# Nanobody substitutions against a PAAR domain-containing protein from Enterobacterales

Target sequence: MSQSFIVLGDTTTHGGTICEGEPLLSIDGAAAVLTGHRFDCPKCGVEAMLIGTSPVSVLGRSRVLEGDEATCGAIALHYGSAVSESFYK

Starting nanobody (both chains numbered sequentially): DVQLVESGGGSVQAGGSLRLSCAASGRTSSIDIMAWFRQAPGKEREFVVAILLSGGESSYADSVKGRFTISVDNAKDTVYLQMNSLKPEDTAVYYCAAFHINLYAYGTDRYWGLGTQVTVSS

Predicted structure:
Amino acid sequence: MSQSFIVLGDTTTHGGTICEGEPLLSIDGAAAVLTGHRFDCPKCGVEAMLIGTSPVSVLGRSRVLEGDEATCGAIALHYGSAVSESFYK
Amino acid sequence: DVQLVESGGGSVQAGGSLRLSCAASGRTSSIDIMAWFRQAPGKEREFVVAILLSGGESSYADSVKGRFTISVDNAKDTVYLQMNSLKPEDTAVYYCAAFHINLYAYGTDRYWGLGTQVTVSS
């Protein structure tokens, strides 16, 4: 069960960029994403919440793993996965 | 198992208000997020709002921001949706949902209520 933790700047299967994270857990410049952190989902037109399933928690909220979902059904993807071939300016 | 029971639906004129309730029971200890979805006839079910039970943070669909407010009572097993300034396009069946974290499978189970009808007449 080796899954990457999701950090600030990661994306989802619906697109968008996860721009909310926990600044107090910012090691190497990447803030952790926890259950309840949000992103604007361009596919669904909503602000959705990430749902973390990691047994590792910060401030009582589970960390989000790659493969975890958001409330809108998007699946979180760690930066550099094969699904991130499309880059834009 | 989690059971969700919605109440408070009904008919109102445009500009009116309704308050929906959703009571959760059963295995509620690992529910982190509760949400409302809605489905109008001939459309796919769409997300309306979610709330993080531990901290009360909420996120709304753009179409309802400023008009709808989600809240949680002290027990954290019941959520409310205050719907103000209702419009005919808000007409739908409203479903309560709960996201139950399954740590052993590294996934989430979603539980749905049976829904409550909201009808807004112009």
């Amino acid at each position: 069960m080796s899954q990457s933790f999701i950090v600030l700047g990661d994306t989802t299967t619906h697109g968008g960029t996860i721009c909310e994270g926990e600044p107090l857990l910012s090691i190497d410049g990447a803030a952790a994403v926890l259950t309840g952190h949000r992103f604007d989902c361009p596919k669904c037109g909503v602000e959705a919440m990430l749902i973390g399933t990691s047994p590792v928690s910060v401030l009582g909220r589970s960390r989000v793993l790659e493969g975890d979902e958001a409330t809108c059904g998007a699946i979180a993807l760690h930066y550099g996965s094969a699904v991130s071939e499309s880059f834009y300016k | 198992d989690v059971q969700l029971v919605e109440s408070g639906g009904g008919s109102v004129q445009a500009g009116g208000s309704l308050r929906l309730s959703c009571a959760a029971s059963g295995r509620t200890s690992s529910i982190d997020i509760m949400a409302w979805f809605r489905q109008a006839p001939g459309k796919e079910r769409e997300f309306v709002v979610a709330i993080l039970l531990s901290g009360g943070e909420s996120s709304y669909a753009d179409s309802v921001k400023g008009r709808f407010t989600i809240s949680v009572d002290n027990a954290k097993d019941t959520v409310y949706l205050q719907m103000n300034s209702l419009k005919p396009e808000d007409t739908a069946v409203y479903y309560c949902a709960a996201f139950h974290i399954n740590l052993y499978a590294y996934g989430t189970d979603r539980y749905w209520g049976l829904g409550t009808q909201v009808t807004v007449s112009s």

All structures and binding effects here were computed and would need experimental confirmation.

## G107K

Binder G107, in CDR3, only grazed target T53. With G107K in place, the binder was predicted to bind better, and this became the running best.

K107 also just grazed T53, so any benefit was probably indirect. Binder K65 gained a salt bridge to target E47, and binder A50 and I101 picked up target M49 and T35, respectively, while some packing on target G36 and T71 disappeared.

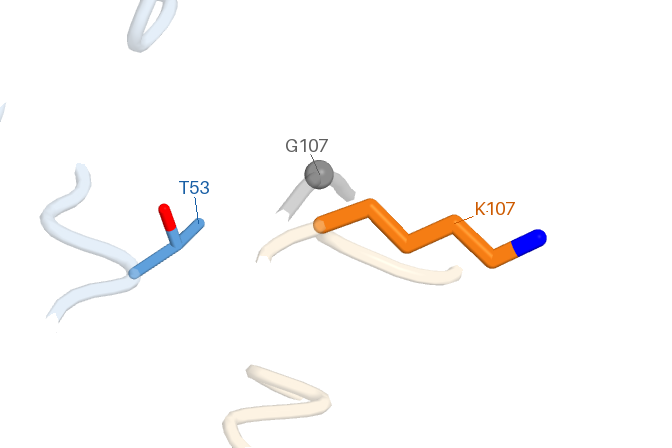
G107K beside target T53, with the old side chain gray, the new one orange and target residues blue. These views use one predicted model apiece and draw its polar contacts as dashes; the text counts only contacts that most of the models share.

## D109Y

Binder D109, also in CDR3, had no consistent target contact. The variant showed essentially no change in predicted affinity and was dropped.

The tyrosine found no partner either, although binder Y106 gained contact with target T53. This position apparently lay outside the interface.

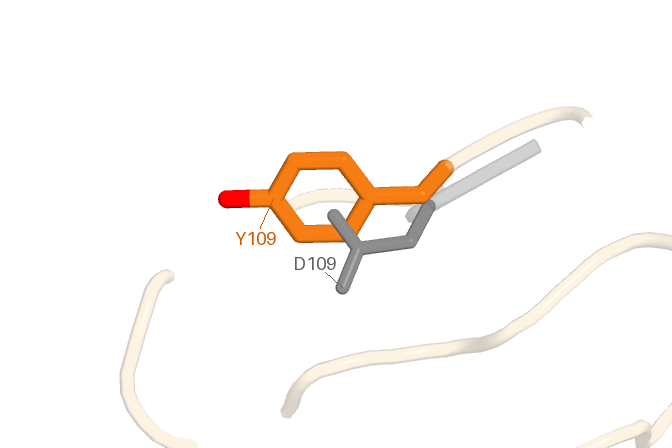
D109Y, with no target residue close enough to draw.

## I33V

In CDR1, binder I33 rested against target M49 and I51. Introduced into the running best, I33V was a neutral change for predicted binding and was not kept.

Valine, one carbon shorter, held M49 but lost target I51, as did binder T108. A small branched side chain seemed sufficient here.

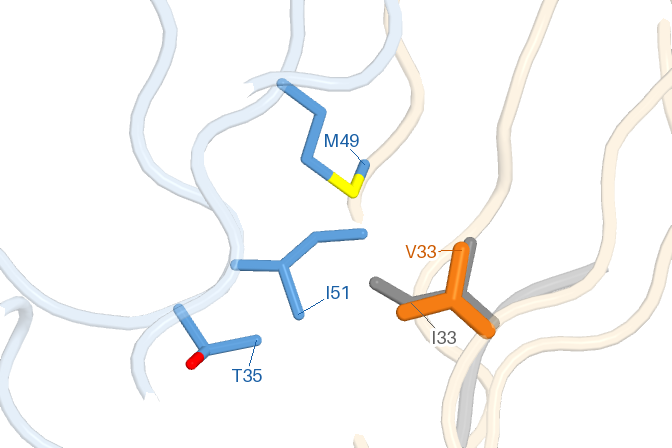
I33V with target T35, M49 and I51.

## I101F

Binder I101, in CDR3, packed against target T35, I51 and T53. The predicted effect of I101F on binding was strongly unfavorable, so isoleucine stayed.

No reliable bound arrangement emerged, leaving no new contacts to interpret. A rigid ring may have fitted poorly where the branched aliphatic side chain had sat.

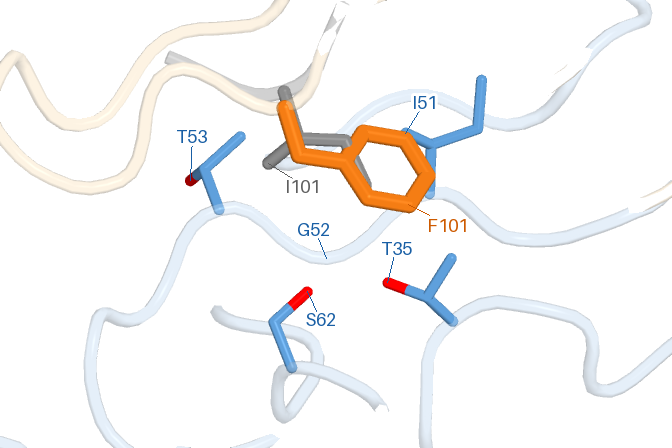
I101F overlaid on the earlier design's pose, with target T35, I51, G52, T53 and S62.

## S58T/F99Y

Binder S58 (CDR2) made a backbone hydrogen bond with target R38, and binder F99 (CDR3) lay against target I51. With both substitutions, the binder was expected to bind better, and the pair joined G107K in the running best.

T58 preserved the hydrogen bond, while Y99 kept I51 and added target T71. Binder S59 lost a hydrogen bond to the backbone of target E47, and binder R110 lost its salt bridge to target E69. The extra packing may have helped, but neither substitution was tested alone.

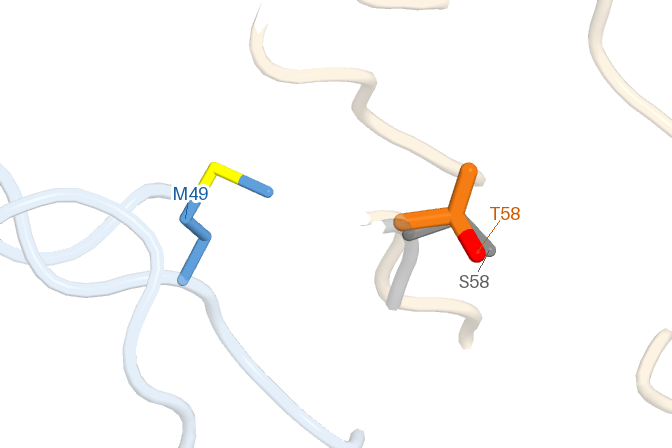
S58T, one of the pair, with target M49.

## Y106R

Binder Y106, in CDR3, covered target P55 and L65. Y106R left predicted affinity about unchanged and was not adopted.

Arginine gave up both contacts and hydrogen-bonded to target Q3, while binder L103 lost target P55. The long side chain's new polar contact may have offset the missing packing.

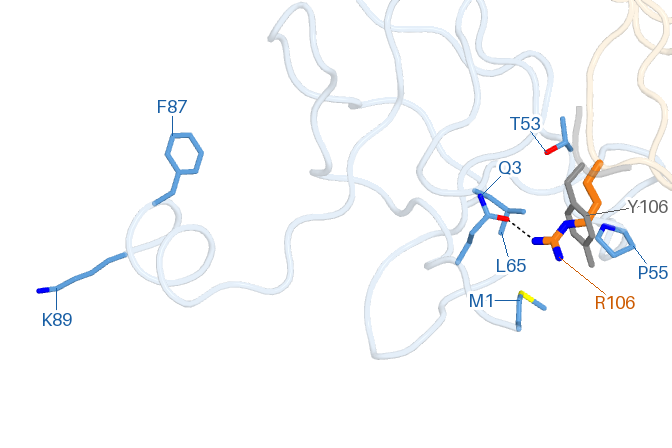
Y106R with nearby target residues, including Q3, P55 and L65.

## I51L

Binder I51, in CDR2, had only marginal contact with target M49. In this binder, I51L was computed to be neutral, and the running best stood.

Leucine was equally peripheral, so exchanging these hydrophobic isomers probably changed little that the target encountered.

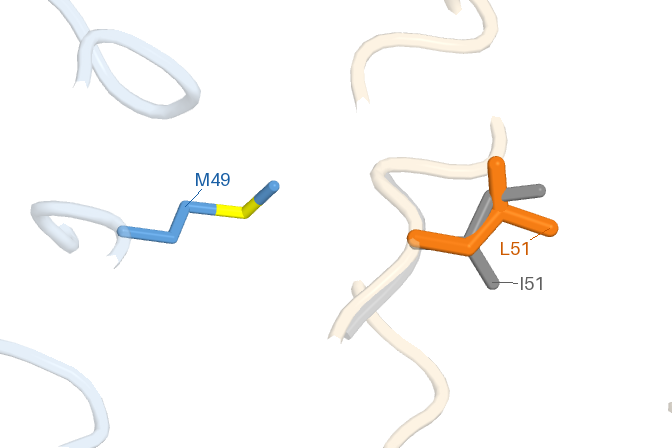
Binder I51L near target M49.

## L103T

Binder L103, in CDR3, sat against target T53 and P55. The modelled effect of L103T on binding was favorable, and it was carried into the running best.

Threonine retained both contacts and added target S54. A smaller, partly polar side chain plausibly nestled better against this loop, with its hydroxyls and available backbone groups.

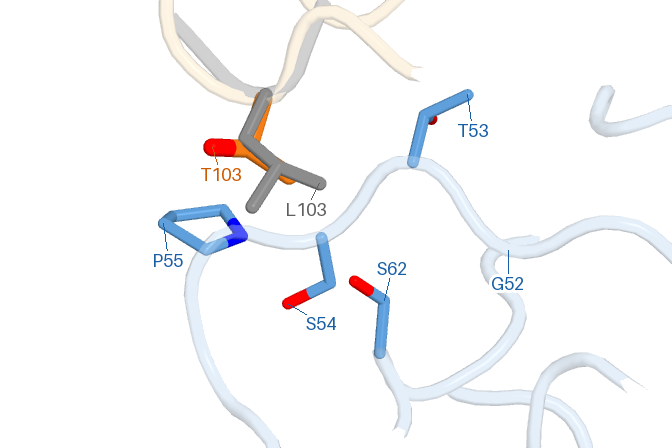
L103T beside target G52, T53, S54, P55 and S62.

## L52D

In CDR2, binder L52 touched target T35, M49 and R61. With L52D, the binder was predicted to bind far worse, so leucine stayed.

Aspartate kept only M49 and formed no salt bridge with R61. Binder Y99 also lost target T71. Putting a charge against methionine in place of a well-packed leucine was probably costly, even though binder D62 no longer sat near the like charge of target D40.

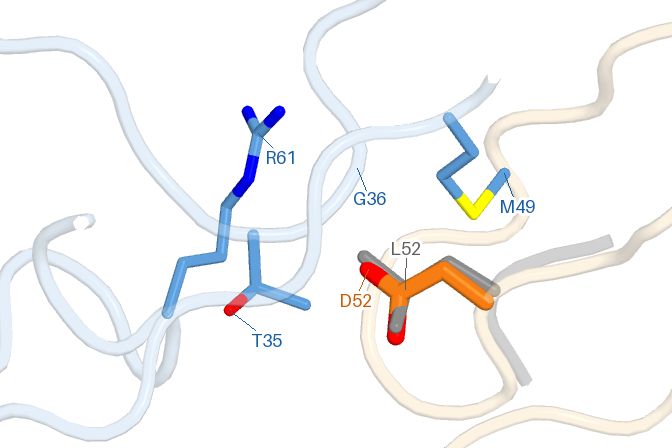
L52D with target T35, G36, M49 and R61.

## Y106V

Binder Y106 still lay over target P55 and L65. The valine variant showed a loss in predicted affinity and was discarded.

V106 touched only target T53. Arginine had shed the same tyrosine contacts without a clear penalty, so valine's likely shortcoming was lacking the reach and polar group to make a comparable replacement.

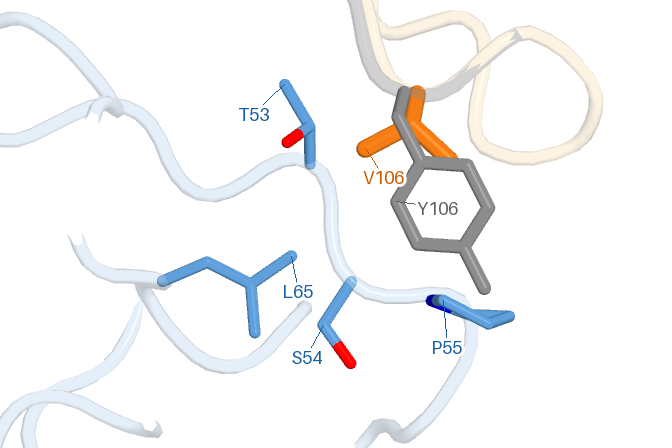
Y106V with target T53, S54, P55 and L65.

## S59M

Binder S59, in CDR2, fitted against target R38, E47 and M49. Introducing S59M was a major setback for predicted binding, and it was rejected.

Methionine contacted target G36 and M49 but neither charged residue. Binder F47 lost target V46, and binder L52 lost target T35 and M49. These wider losses suggested that the longer side chain had pushed the binder out of position.

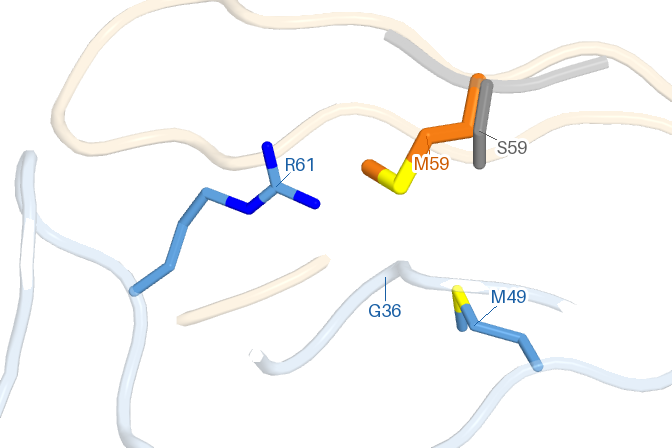
S59M with target G36, M49 and R61, the old binder overlaid on the new pose.

## E57S/I101Q

Binder E57 (CDR2) formed a salt bridge with target R61, while binder I101 packed against target T35 and I51. Their joint replacement had a strongly unfavorable computed effect on binding and was not kept.

S57 merely brushed target G36, R38 and M49. Q101 exchanged its packing for hydrogen bonds to target S62 and the backbone of target G52. The salt bridge from binder K65 to target E47 also vanished. The new contacts apparently could not cover these losses, though the blame could not be divided between the substitutions.

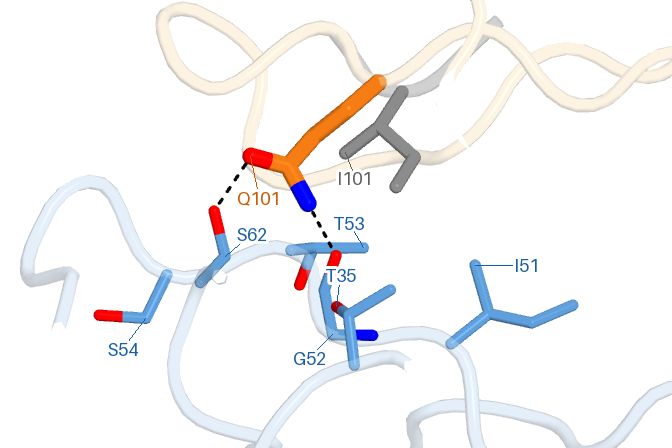
I101Q, one of the pair, with target T35, I51, G52, T53, S54 and S62.

## E57Y/T108S

Binder E57 still paired with target R61, and binder T108 (CDR3) leaned on target I51. With E57Y/T108S, the binder was expected to bind about the same, leaving the running best unchanged.

Y57 packed against R61 and hydrogen-bonded to it, while binder L52 lost that arginine. S108 traded I51 for a hydrogen bond to target E69. Tyrosine may have stood in for the salt bridge, although opposing effects of the two substitutions could also have cancelled.

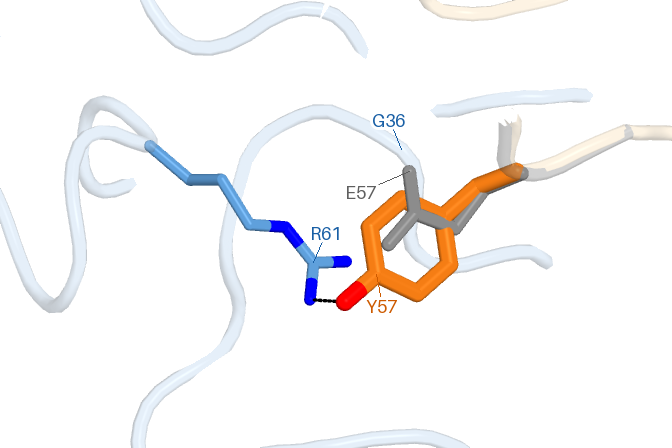
E57Y, one of the pair, with target G36 and R61.

## T108V

Binder T108 again started against target I51. T108V produced no real change in predicted affinity and was left out.

Valine, nearly the same shape, kept that contact, though binder Y99 lost target T71. The threonine hydroxyl seemed dispensable.

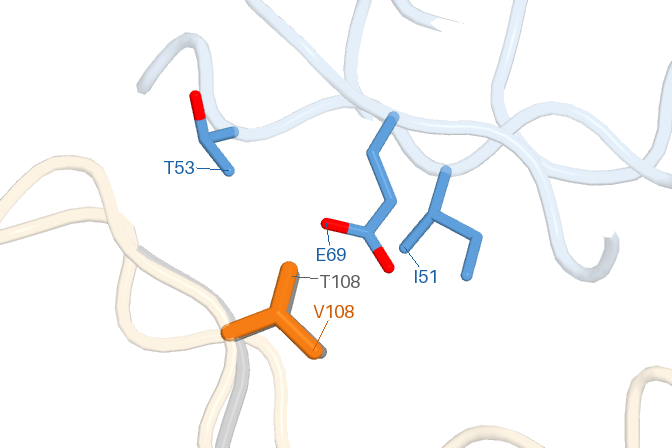
T108V with target I51, T53 and E69.

## T103S

Binder T103 packed along target T53, S54 and P55. Introduced here, T103S was neutral for modelled binding, so threonine remained.

Serine kept P55 and hydrogen-bonded to the backbone of T53 and S54. This supported the idea that the loop suited a small hydroxyl-bearing residue, with or without the methyl group.

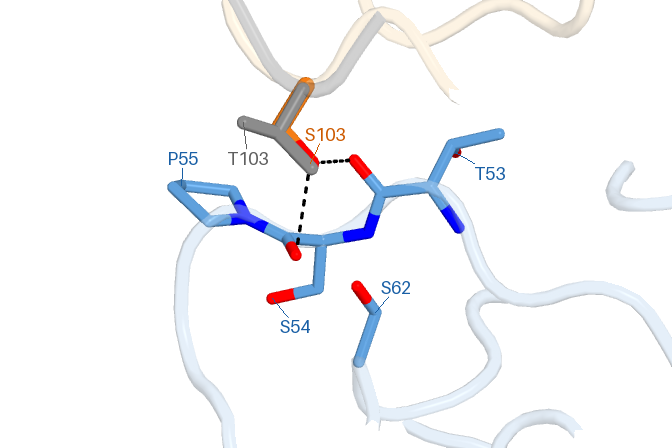
T103S with target T53, S54, P55 and S62.

## A50R

Binder A50, in CDR2, sat against target M49. The predicted effect of A50R on binding was severely unfavorable, and it was discarded.

The complex could not be modelled with confidence. Most likely, a long charged side chain had no room where a methyl group had met the methionine.

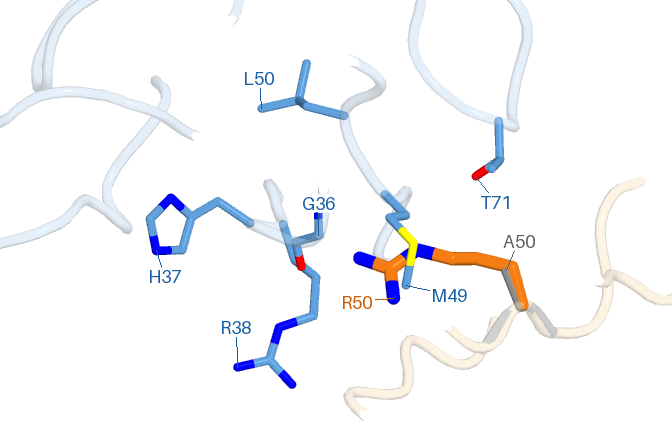
A50R overlaid on the earlier design's pose, with target residues including R38, M49 and T71.

## I33F

Binder I33 still contacted target M49 and I51. With I33F in place, the binder was predicted to bind much worse, so isoleucine stayed.

Phenylalanine kept I51 but swapped M49 for target T71. Binder A50 likewise shifted from M49 to T71, and binder L52 lost target T35 and R61. New contacts, including binder F47 on target C72, apparently did not compensate. Since valine had been tolerated, excess bulk was the likely problem.

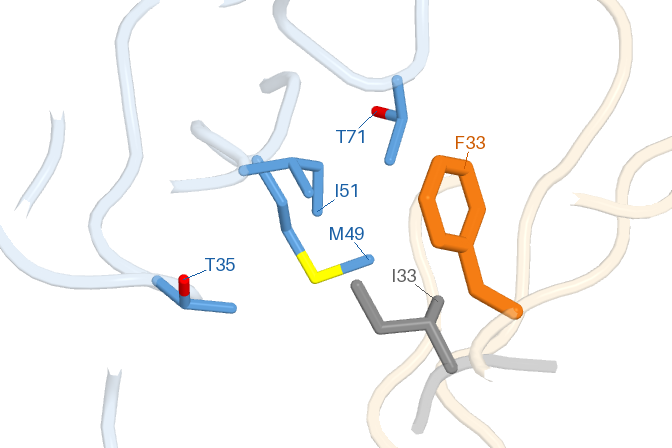
I33F with target T35, M49, I51 and T71.

## The overall best design

The best design carried S58T/F99Y/L103T/G107K. It was predicted to bind far better than the start, with a confidently modelled interface.

Final sequence: DVQLVESGGGSVQAGGSLRLSCAASGRTSSIDIMAWFRQAPGKEREFVVAILLSGGETSYADSVKGRFTISVDNAKDTVYLQMNSLKPEDTAVYYCAAYHINTYAYKTDRYWGLGTQVTVSS

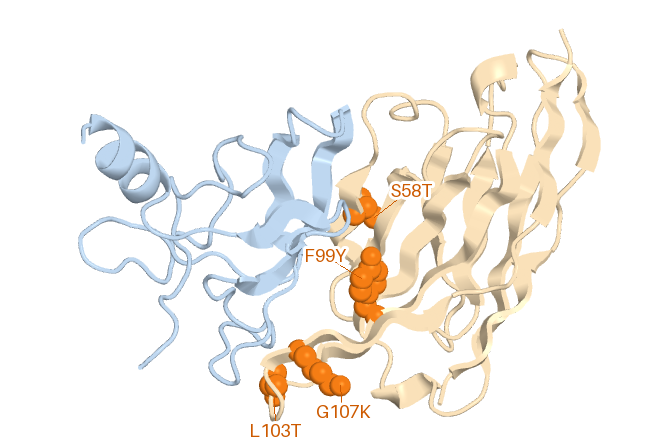
The final complex, with the target pale blue, the binder pale orange and side chains differing from the start as orange spheres.

## What the predictions favored against this target

The predictions favored close, mostly aliphatic packing around target M49, I51 and T35. That meant isoleucine or valine at binder 33, alanine at 50, leucine at 52 and isoleucine at 101, with a small serine at 59. Binder Y99, adopted together with T58, spanned target I51 and T71, and threonine or valine served at binder 108.

Along target T53 to P55, they favored threonine or serine at binder 103. Binder 106 did better with tyrosine or arginine than with valine, and lysine beat glycine at 107 for reasons its own contacts did not explain.

Binder E57 and K65 supplied salt bridges to target R61 and E47, respectively. Binder T58, Y60 and D62 added backbone hydrogen bonds to target R38, E47 and G45, in that order, while framework F47 and A61 covered target V46.

The changes to avoid, according to these predictions, were aromatic rings at binder 33 or 101, long side chains at 50 or 59, aspartate at 52 and the E57S/I101Q pair.